A binder for this site on a CRM domain-containing protein from Betaproteobacteria must cover a chemically mixed surface. A helix and a neighboring strand display small and aliphatic side chains among charged and polar ones, so burying the hydrophobic patches also means accommodating groups that are comfortable in water. All structures and binding outcomes here are computed, and none comes from an experiment.

Target sequence: MKSLSSAERRLLKARAHALRPVVTVGNQRLSASLLKEIETSLRAHDLIKIRVTGDDRDLRQAVLGEICNRTGASPVQHIGKILVVYRENTEPPAPAPKKRAVRKQPRRAKRSFQNT

Starting minibinder, 65 residues: SDEELYAITSAFYAENDGGSVEEKERIFRRFYNEAVRRGNERAVRVFRALYELLKEDWEEERRRQ

Modelled complex:
């Protein structure tokens, strides 16, 4: 994992402010499938937010460390139930698939149709 | 501070990177005992939680050795 300077961390925290969590860790478990999802997200984005459920801040801090160990990411921030990690991309992402964001919720307004 | 915790856990992982499970446990205990010796209660708690995450992985690794 790369050591971040204070200046680097400060800039990354500012960038992270507008991000939405890409992954949620439940019950503080780092399954193989969860780590794979985090890895995929880090290949697509150098900076990601991870939401961790649970009330134990020390366990969330340990989860942050373990995620960084397993992925090579650097810890940026731990605020509340949000962890922020950074891993420098060494390769540009492939051209984005057109409209592949699964979270573009507007067309999922099936509620007008789901009145049953 | 949070940066101090990042540095401590980073140093732990940098040192605890490839040995046998016995070596990994020894290194963990050394970092844990250092946190206790310094009175760094946040670090002690974080290492306890870290142990809970790591122990199943280490148990599985031990069976494969």
């Amino acid at each position: 994992m790369k050591s971040l300077s204070s200046a680097e961390r400060r800039l990354l925290k500012a960038r992270a402010h507008a991000l939405r969590p890409v992954v949620t860790v439940g019950n503080q478990r780092l399954s193989a499938s969860l780590l794979k999802e985090i890895e995929t997200s880090l290949r697509a984005h150098d900076l990601i937010k991870i939401r961790v459920t649970g009330d134990d801040r020390d366990l969330r801090q340990a989860v942050l460390g373990e995620i960084c160990n397993r992925t090579g990411a650097s810890p940026v921030q731990h605020i509340g139930k949000i962890l922020v990690v950074y891993r420098e991309n060494t390769e540009p992402p492939a051209p984005a698939p057109k409209k592949r964001a699964v979270r573009k919720q507007p067309r999922r307004a099936k509620r007008s149709f789901q009145n049953t | 501070s949070d940066e101090e915790l990042y540095a401590i856990t980073s140093a732990f992982y940098a040192e605890n990177d490839g040995g046998s499970v016995e070596e990994k446990e020894r290194i963990f205990r050394r970092f844990y005992n250092e946190a206790v010796r310094r009175g760094n209660e946040r670090a002690v708690r974080v290492f306890r939680a870290l142990y809970e995450l790591l122990k199943e992985d280490w148990e599985e690794e031990r069976r494969r050795q």

The binder meets the target with its first and third helices. Each candidate is made from, and compared with, the best design so far, called the template.

The first candidate carries Glu3Arg, Tyr6Arg and Leu53Val. In the template, Glu3 lies against target Arg9, Tyr6 against target Arg9, Leu64, Pro75 and Val76, and Leu53 against target Leu59, Ala62 and Val63. By the model, the candidate is far less likely to bind, and it has no reliable placement. Two new positive charges near target Arg9 may be repelled, though lost packing could matter as much.

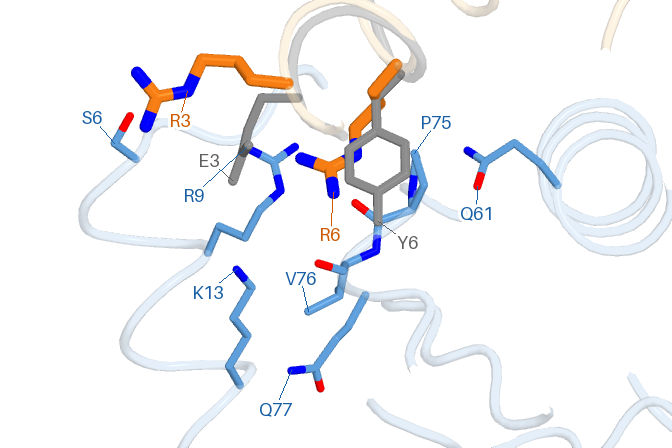
Tyr6Arg and Glu3Arg are overlaid on the template's pose near target Arg9, Pro75 and Val76, with old side chains gray, new ones orange and target residues blue. The close-ups each come from a single predicted structure, whose polar contacts are dashed; the text counts only contacts that most of the models share.

Leu5His, Tyr13Ser and Leu50Ile come next. Binder Leu5 touches target Gln61, and Leu50 touches target Ala62, while Tyr13 covers target Gly65, Glu66 and Asn69 and hydrogen-bonds to that glutamate. The result is far inferior by the score, with no dependable pose. Serine probably leaves bare much of the surface the ring covered, but the three effects cannot be separated.

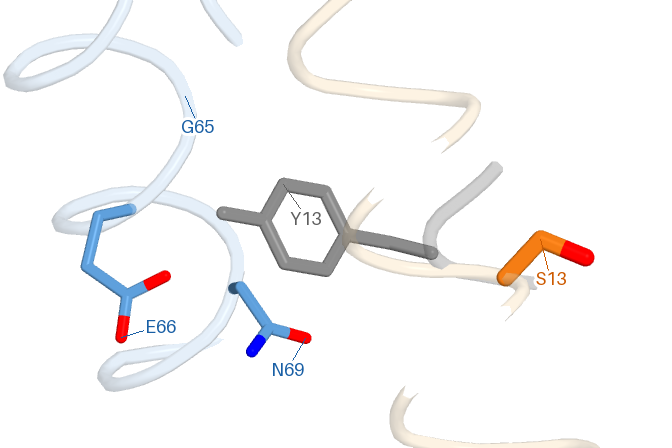
Tyr13Ser is overlaid on the template's pose beside target Gly65, Glu66 and Asn69.

Tyr6Thr, Leu50His and Leu53Asn replace the ring beside target Leu64 and Pro75 and the two leucines around target Ala62. The model finds this candidate less likely to bind and cannot place it with confidence. Polar side chains plausibly gain too little from these nonpolar patches to pay for shedding water.

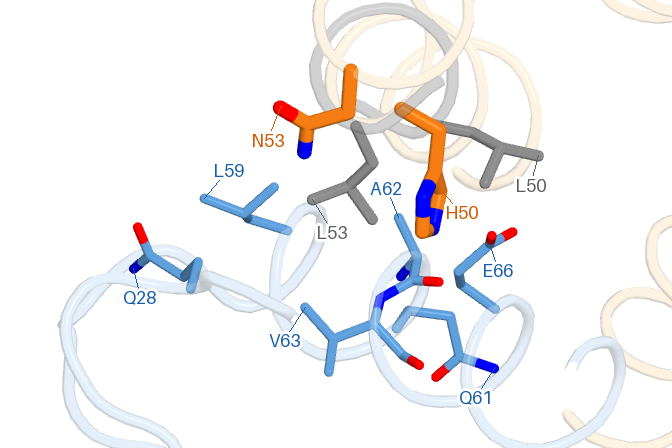
Leu53Asn and Leu50His are superimposed on the template's pose near target Leu59, Ala62 and Val63.

Arg42Asn and Arg45His alter the binder's third helix, where Arg42 sits near the like charge of target Arg57 and Arg45 rests on target Asp58. By the score, the pair is far inferior. No trustworthy pose emerges, but losing a positive charge beside that aspartate may outweigh any relief from repulsion.

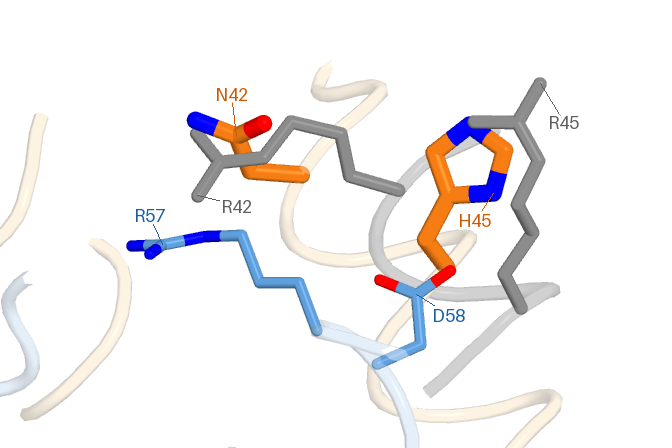
Arg45His and Arg42Asn appear with target Arg57 and Asp58.

Ser10Ala and Leu54Ile change a serine that touches target Met1 and a leucine that grazes target Glu66. This candidate is far more likely to bind, by the model, and becomes the template. The new side chains only brush those same partners. Elsewhere, binder Asp2 gains packing and a backbone hydrogen bond with target Gln61, and Tyr6 reaches target Gly65. Alanine favors a helix more than serine does and may steady the first helix, although the direct contacts do not explain so large a gain and neither mutation is tested alone.

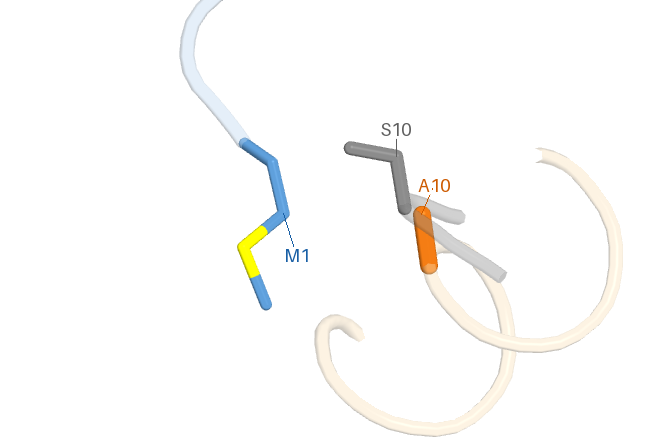
Ser10Ala is shown beside target Met1.

Tyr6Ile and Tyr13Asp replace both interface tyrosines. Tyr6 now contacts target Leu64, Gly65, Cys68 and Pro75, and Tyr13 still hydrogen-bonds to target Glu66. The candidate proves far inferior by the score and lacks a credible pose. Two broad rings are gone, and the new aspartate may also repel that glutamate.

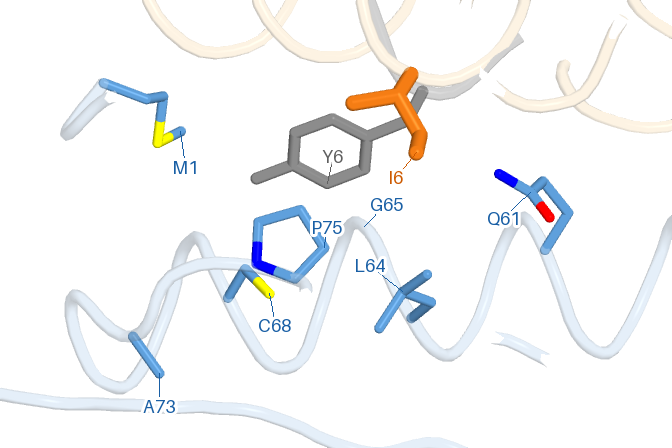
Tyr6Ile is overlaid on the template's pose among target Leu64, Gly65, Cys68 and Pro75.

Another candidate combines Asp2Glu, Ala14Glu and Leu53Asp. Binder Asp2 forms a salt bridge with target Arg57 and contacts target Gln61, Ala14 has no steady partner, and Leu53 covers target Ala62 and Val63. Binding becomes far less likely by the model, which settles on no clear arrangement. A carboxylate facing a nonpolar patch is a plausible cause, since burying charge is costly.

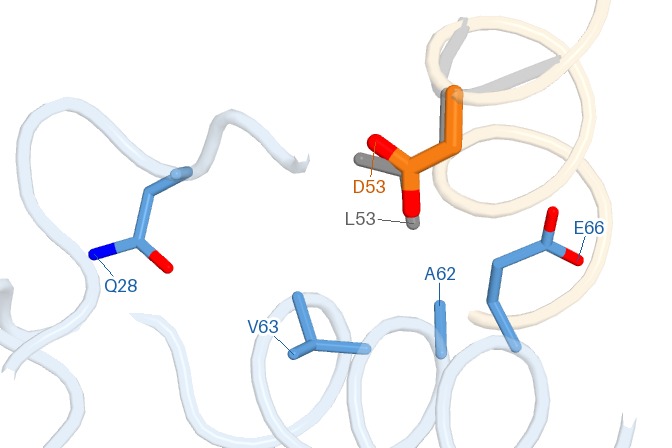
Leu53Asp is superimposed on the template's pose near target Ala62, Val63 and Glu66.

Thr9Ile, Ile54Leu and Glu56Arg involve two binder residues without steady target contacts, plus Ile54, which grazes target Glu66 and reverts to leucine. The combination is superior by the score and becomes the template. Ile9 lightly touches target Gln61 and Gly65, while Arg56 lies near the like charge of target Arg29. Binder Glu3 and Tyr6 regain target Arg9, Tyr6 also regains target Val76, and Asp2 loses its links to target Arg57 and Gln61. Isoleucine may help seat the first helix, though its share is uncertain. Of the earlier pair of mutations, only Ser10Ala is carried forward.

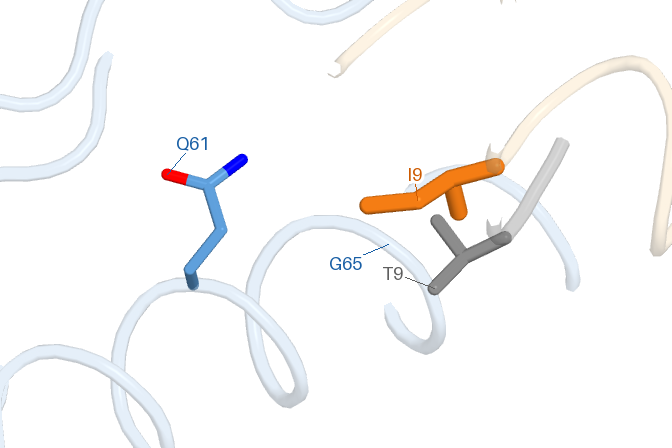
Thr9Ile appears with target Gln61 and Gly65.

Tyr13Ala and Leu53Tyr remove the ring over target Gly65, Glu66 and Asn69 and add one where leucine meets target Ala62, Val63 and Glu66. By the model, binding is about equally likely, so the template stays. Ala13 touches target Cys68. Tyr53 keeps the leucine's partners, adds target Leu30, and hydrogen-bonds to the backbone of target Gln28 and Leu30. These gains may offset the loss of binder Tyr13, so an unchanged outcome need not mean two neutral mutations.

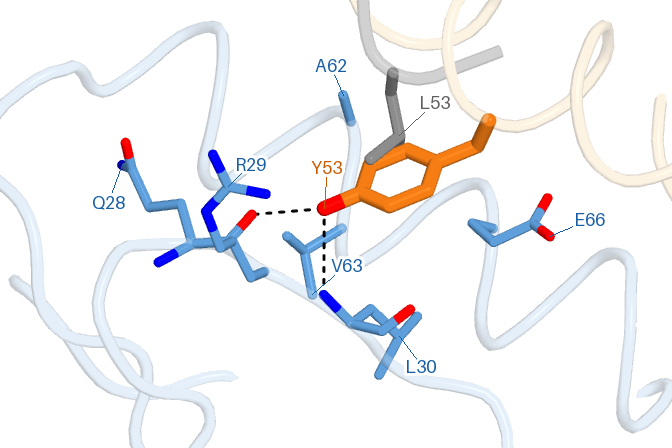
Leu53Tyr is shown with target Gln28, Leu30, Ala62, Val63 and Glu66.

Ala10Phe, Arg42Glu and Val46His follow. Ala10 brushes target Met1, Arg42 is near target Arg57, and Val46 sits against target Asp58 and Gln61. The score marks this candidate as inferior. Phe10 rests on target Met1, but Glu42 finds no steady partner despite its reversed charge, and His46 contacts target Ala62 in place of the valine's neighbors. The larger, more polar histidine may fit this spot poorly.

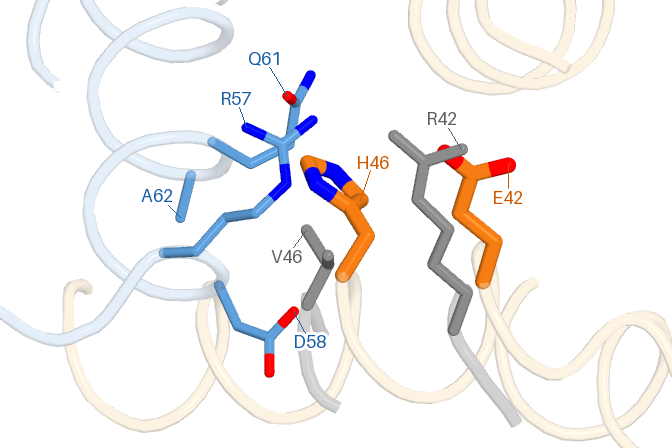
Val46His and Arg42Glu appear with target Arg57, Asp58, Gln61 and Ala62.

Tyr6Ile, Ile27Val and Val46Ile span all three binder helices. In this template, Tyr6 nestles among target Arg9, Leu64, Pro75 and Val76 and hydrogen-bonds to the backbone of target His78. Ile27 has no steady target contact, and Val46 meets target Asp58 and Gln61. The model rates binding far less likely and gives no reliable pose. Isoleucine probably cannot span the space the ring fills.

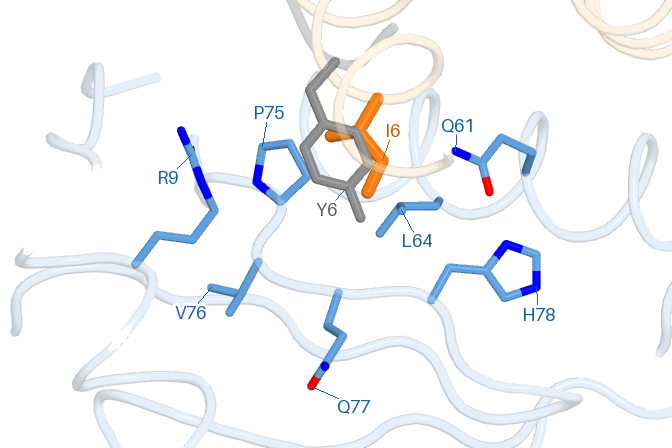
Tyr6Ile is shown among target Arg9, Leu64, Pro75, Val76 and His78.

Tyr6Ile and Val46Ile are then tried as a pair, again replacing the ring near target Pro75 and the valine near target Asp58. This too is far inferior by the score, with no convincing placement. Ile27Val is therefore unnecessary for the drop, though either remaining mutation could cause it.

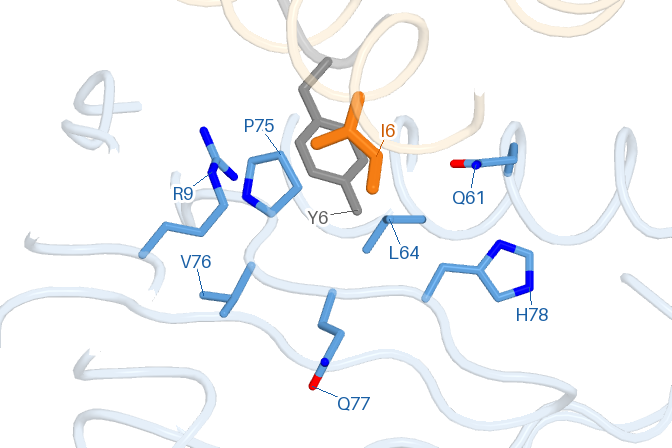
Tyr6Ile appears beside target Leu64, Pro75, Val76 and Gln77.

Tyr6Phe and Arg56Asn remove the hydroxyl that bonds to target His78 and the charge near target Arg29. The candidate is about level by the score, and the template is retained. Phe6 keeps the tyrosine's packing partners and adds target Gln61 and Gln77. Binder Asn56 has no steady contact, and Asp2 recovers its salt bridge to target Arg57. This suggests that the ring at position 6 matters more than its hydroxyl.

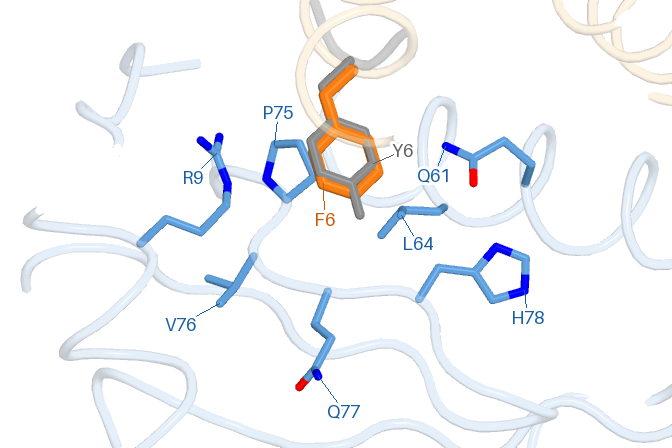
Tyr6Phe is shown with target Arg9, Gln61, Leu64, Pro75 and His78.

Tyr6Ile, Leu53Glu and Arg56Glu change the ring against the target strand, the leucine over target Ala62, Val63 and Glu66, and the arginine near target Arg29. By the model, this candidate is far less likely to bind, and its position is unresolved. Any attraction to that target arginine seems insufficient to offset losing the ring and putting an acid near target Glu66.

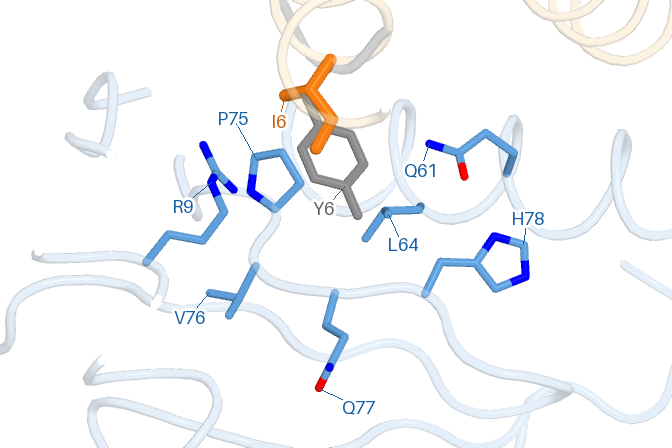
Tyr6Ile is overlaid on the template's pose near target Arg9, Leu64 and Pro75.

Leu5Val and Leu53Phe exchange one leucine touching target Gln61 and another touching target Ala62, Val63 and Glu66. The outcome is far inferior by the score. Yet Val5 keeps its partner, Phe53 loses only target Glu66, and Asp2 gains a salt bridge to target Arg57, so the contacts explain little. Valine's weaker helix preference may contribute, as may phenylalanine's inability to make the hydrogen bonds that tyrosine made here.

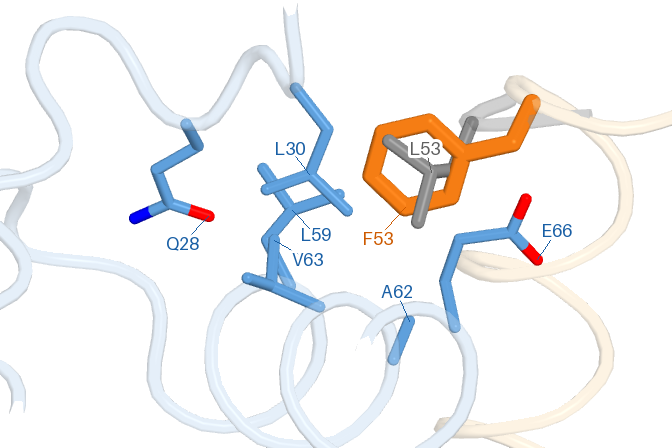
Leu53Phe appears with target Gln28, Leu30, Ala62, Val63 and Glu66.

Glu3Lys, Tyr13Phe and Val46Lys affect, respectively, a salt bridge to target Arg9, a ring hydrogen-bonded to target Glu66, and packing against target Asp58 and Gln61. The model judges binding far less likely and offers no firm pose. Since an earlier candidate lost Tyr13 without a net cost, albeit alongside Leu53Tyr, suspicion leans toward the lysines, which may be repelled by target Arg9 and Arg57.

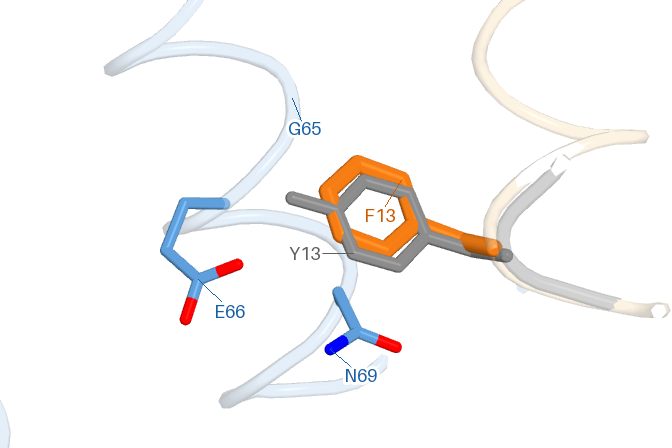
Tyr13Phe is superimposed on the template's pose beside target Gly65, Glu66 and Asn69.

Ala49Gly and Arg56Leu replace an alanine tucked against target Asp58 and Leu59 and the arginine near target Arg29. By the score the candidate is far inferior, and its placement is uncertain. Position 56 has already accommodated glutamate, arginine and asparagine, so glycine is the likelier cause: it removes a packing methyl group and tends to loosen helices.

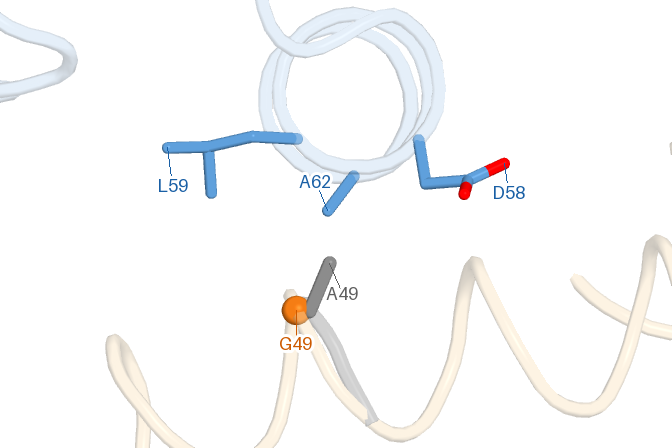
Ala49Gly is overlaid on the template's pose near target Asp58, Leu59 and Ala62.

Val46Asn and Leu50His put polar groups where valine meets target Asp58 and Gln61 and leucine meets target Ala62. This pair is far less likely to bind, by the model, and yields no dependable complex. As with earlier polar substitutions at these positions, the third helix probably loses part of its hydrophobic face.

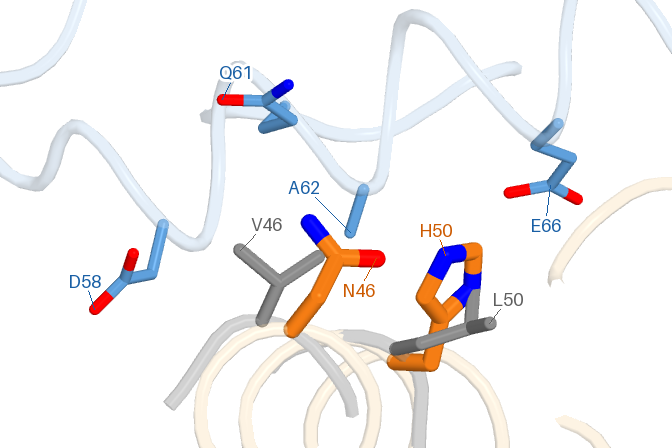
Val46Asn and Leu50His are shown with target Asp58, Gln61, Ala62 and Glu66.

The best design overall carries Thr9Ile, Ser10Ala and Glu56Arg. It is far superior to the start by the score, and its interface is predicted with confidence.

Final sequence: SDEELYAIIAAFYAENDGGSVEEKERIFRRFYNEAVRRGNERAVRVFRALYELLKRDWEEERRRQ

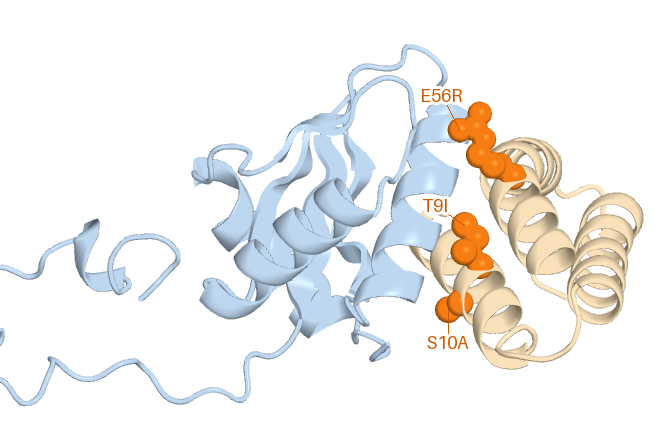
The whole final complex shows the target in pale blue and the binder in pale orange, with the side chains changed by Thr9Ile, Ser10Ala and Glu56Arg as orange spheres.

Against this target, the predictions favor an aromatic ring at binder position 6, tyrosine or phenylalanine, set among target Arg9, Leu64, Pro75 and Val76. On the same helix they favor Leu5 against target Gln61 and Tyr13 over target Gly65, Glu66 and Asn69, with Ile9 and Ala10 making only light contact. On the third helix they favor a nonpolar stripe of Val46, Ala49, Leu50 and Leu53 along the target helix from Asp58 to Glu66, although tyrosine at 53 paired with alanine at 13 does about as well. Salt bridges from binder Glu3 to target Arg9 and from binder Arg45 to target Asp58 complete the modelled interface.

The predictions disfavor candidates with a nonaromatic residue at position 6, a positive charge at position 3, or glycine, charged or strongly polar residues in the stripe. They also disfavor Leu5Val with Leu53Phe and Arg42Asn with Arg45His. Because every candidate combines mutations, these preferences are firmest where several candidates agree, as they do for the ring at position 6.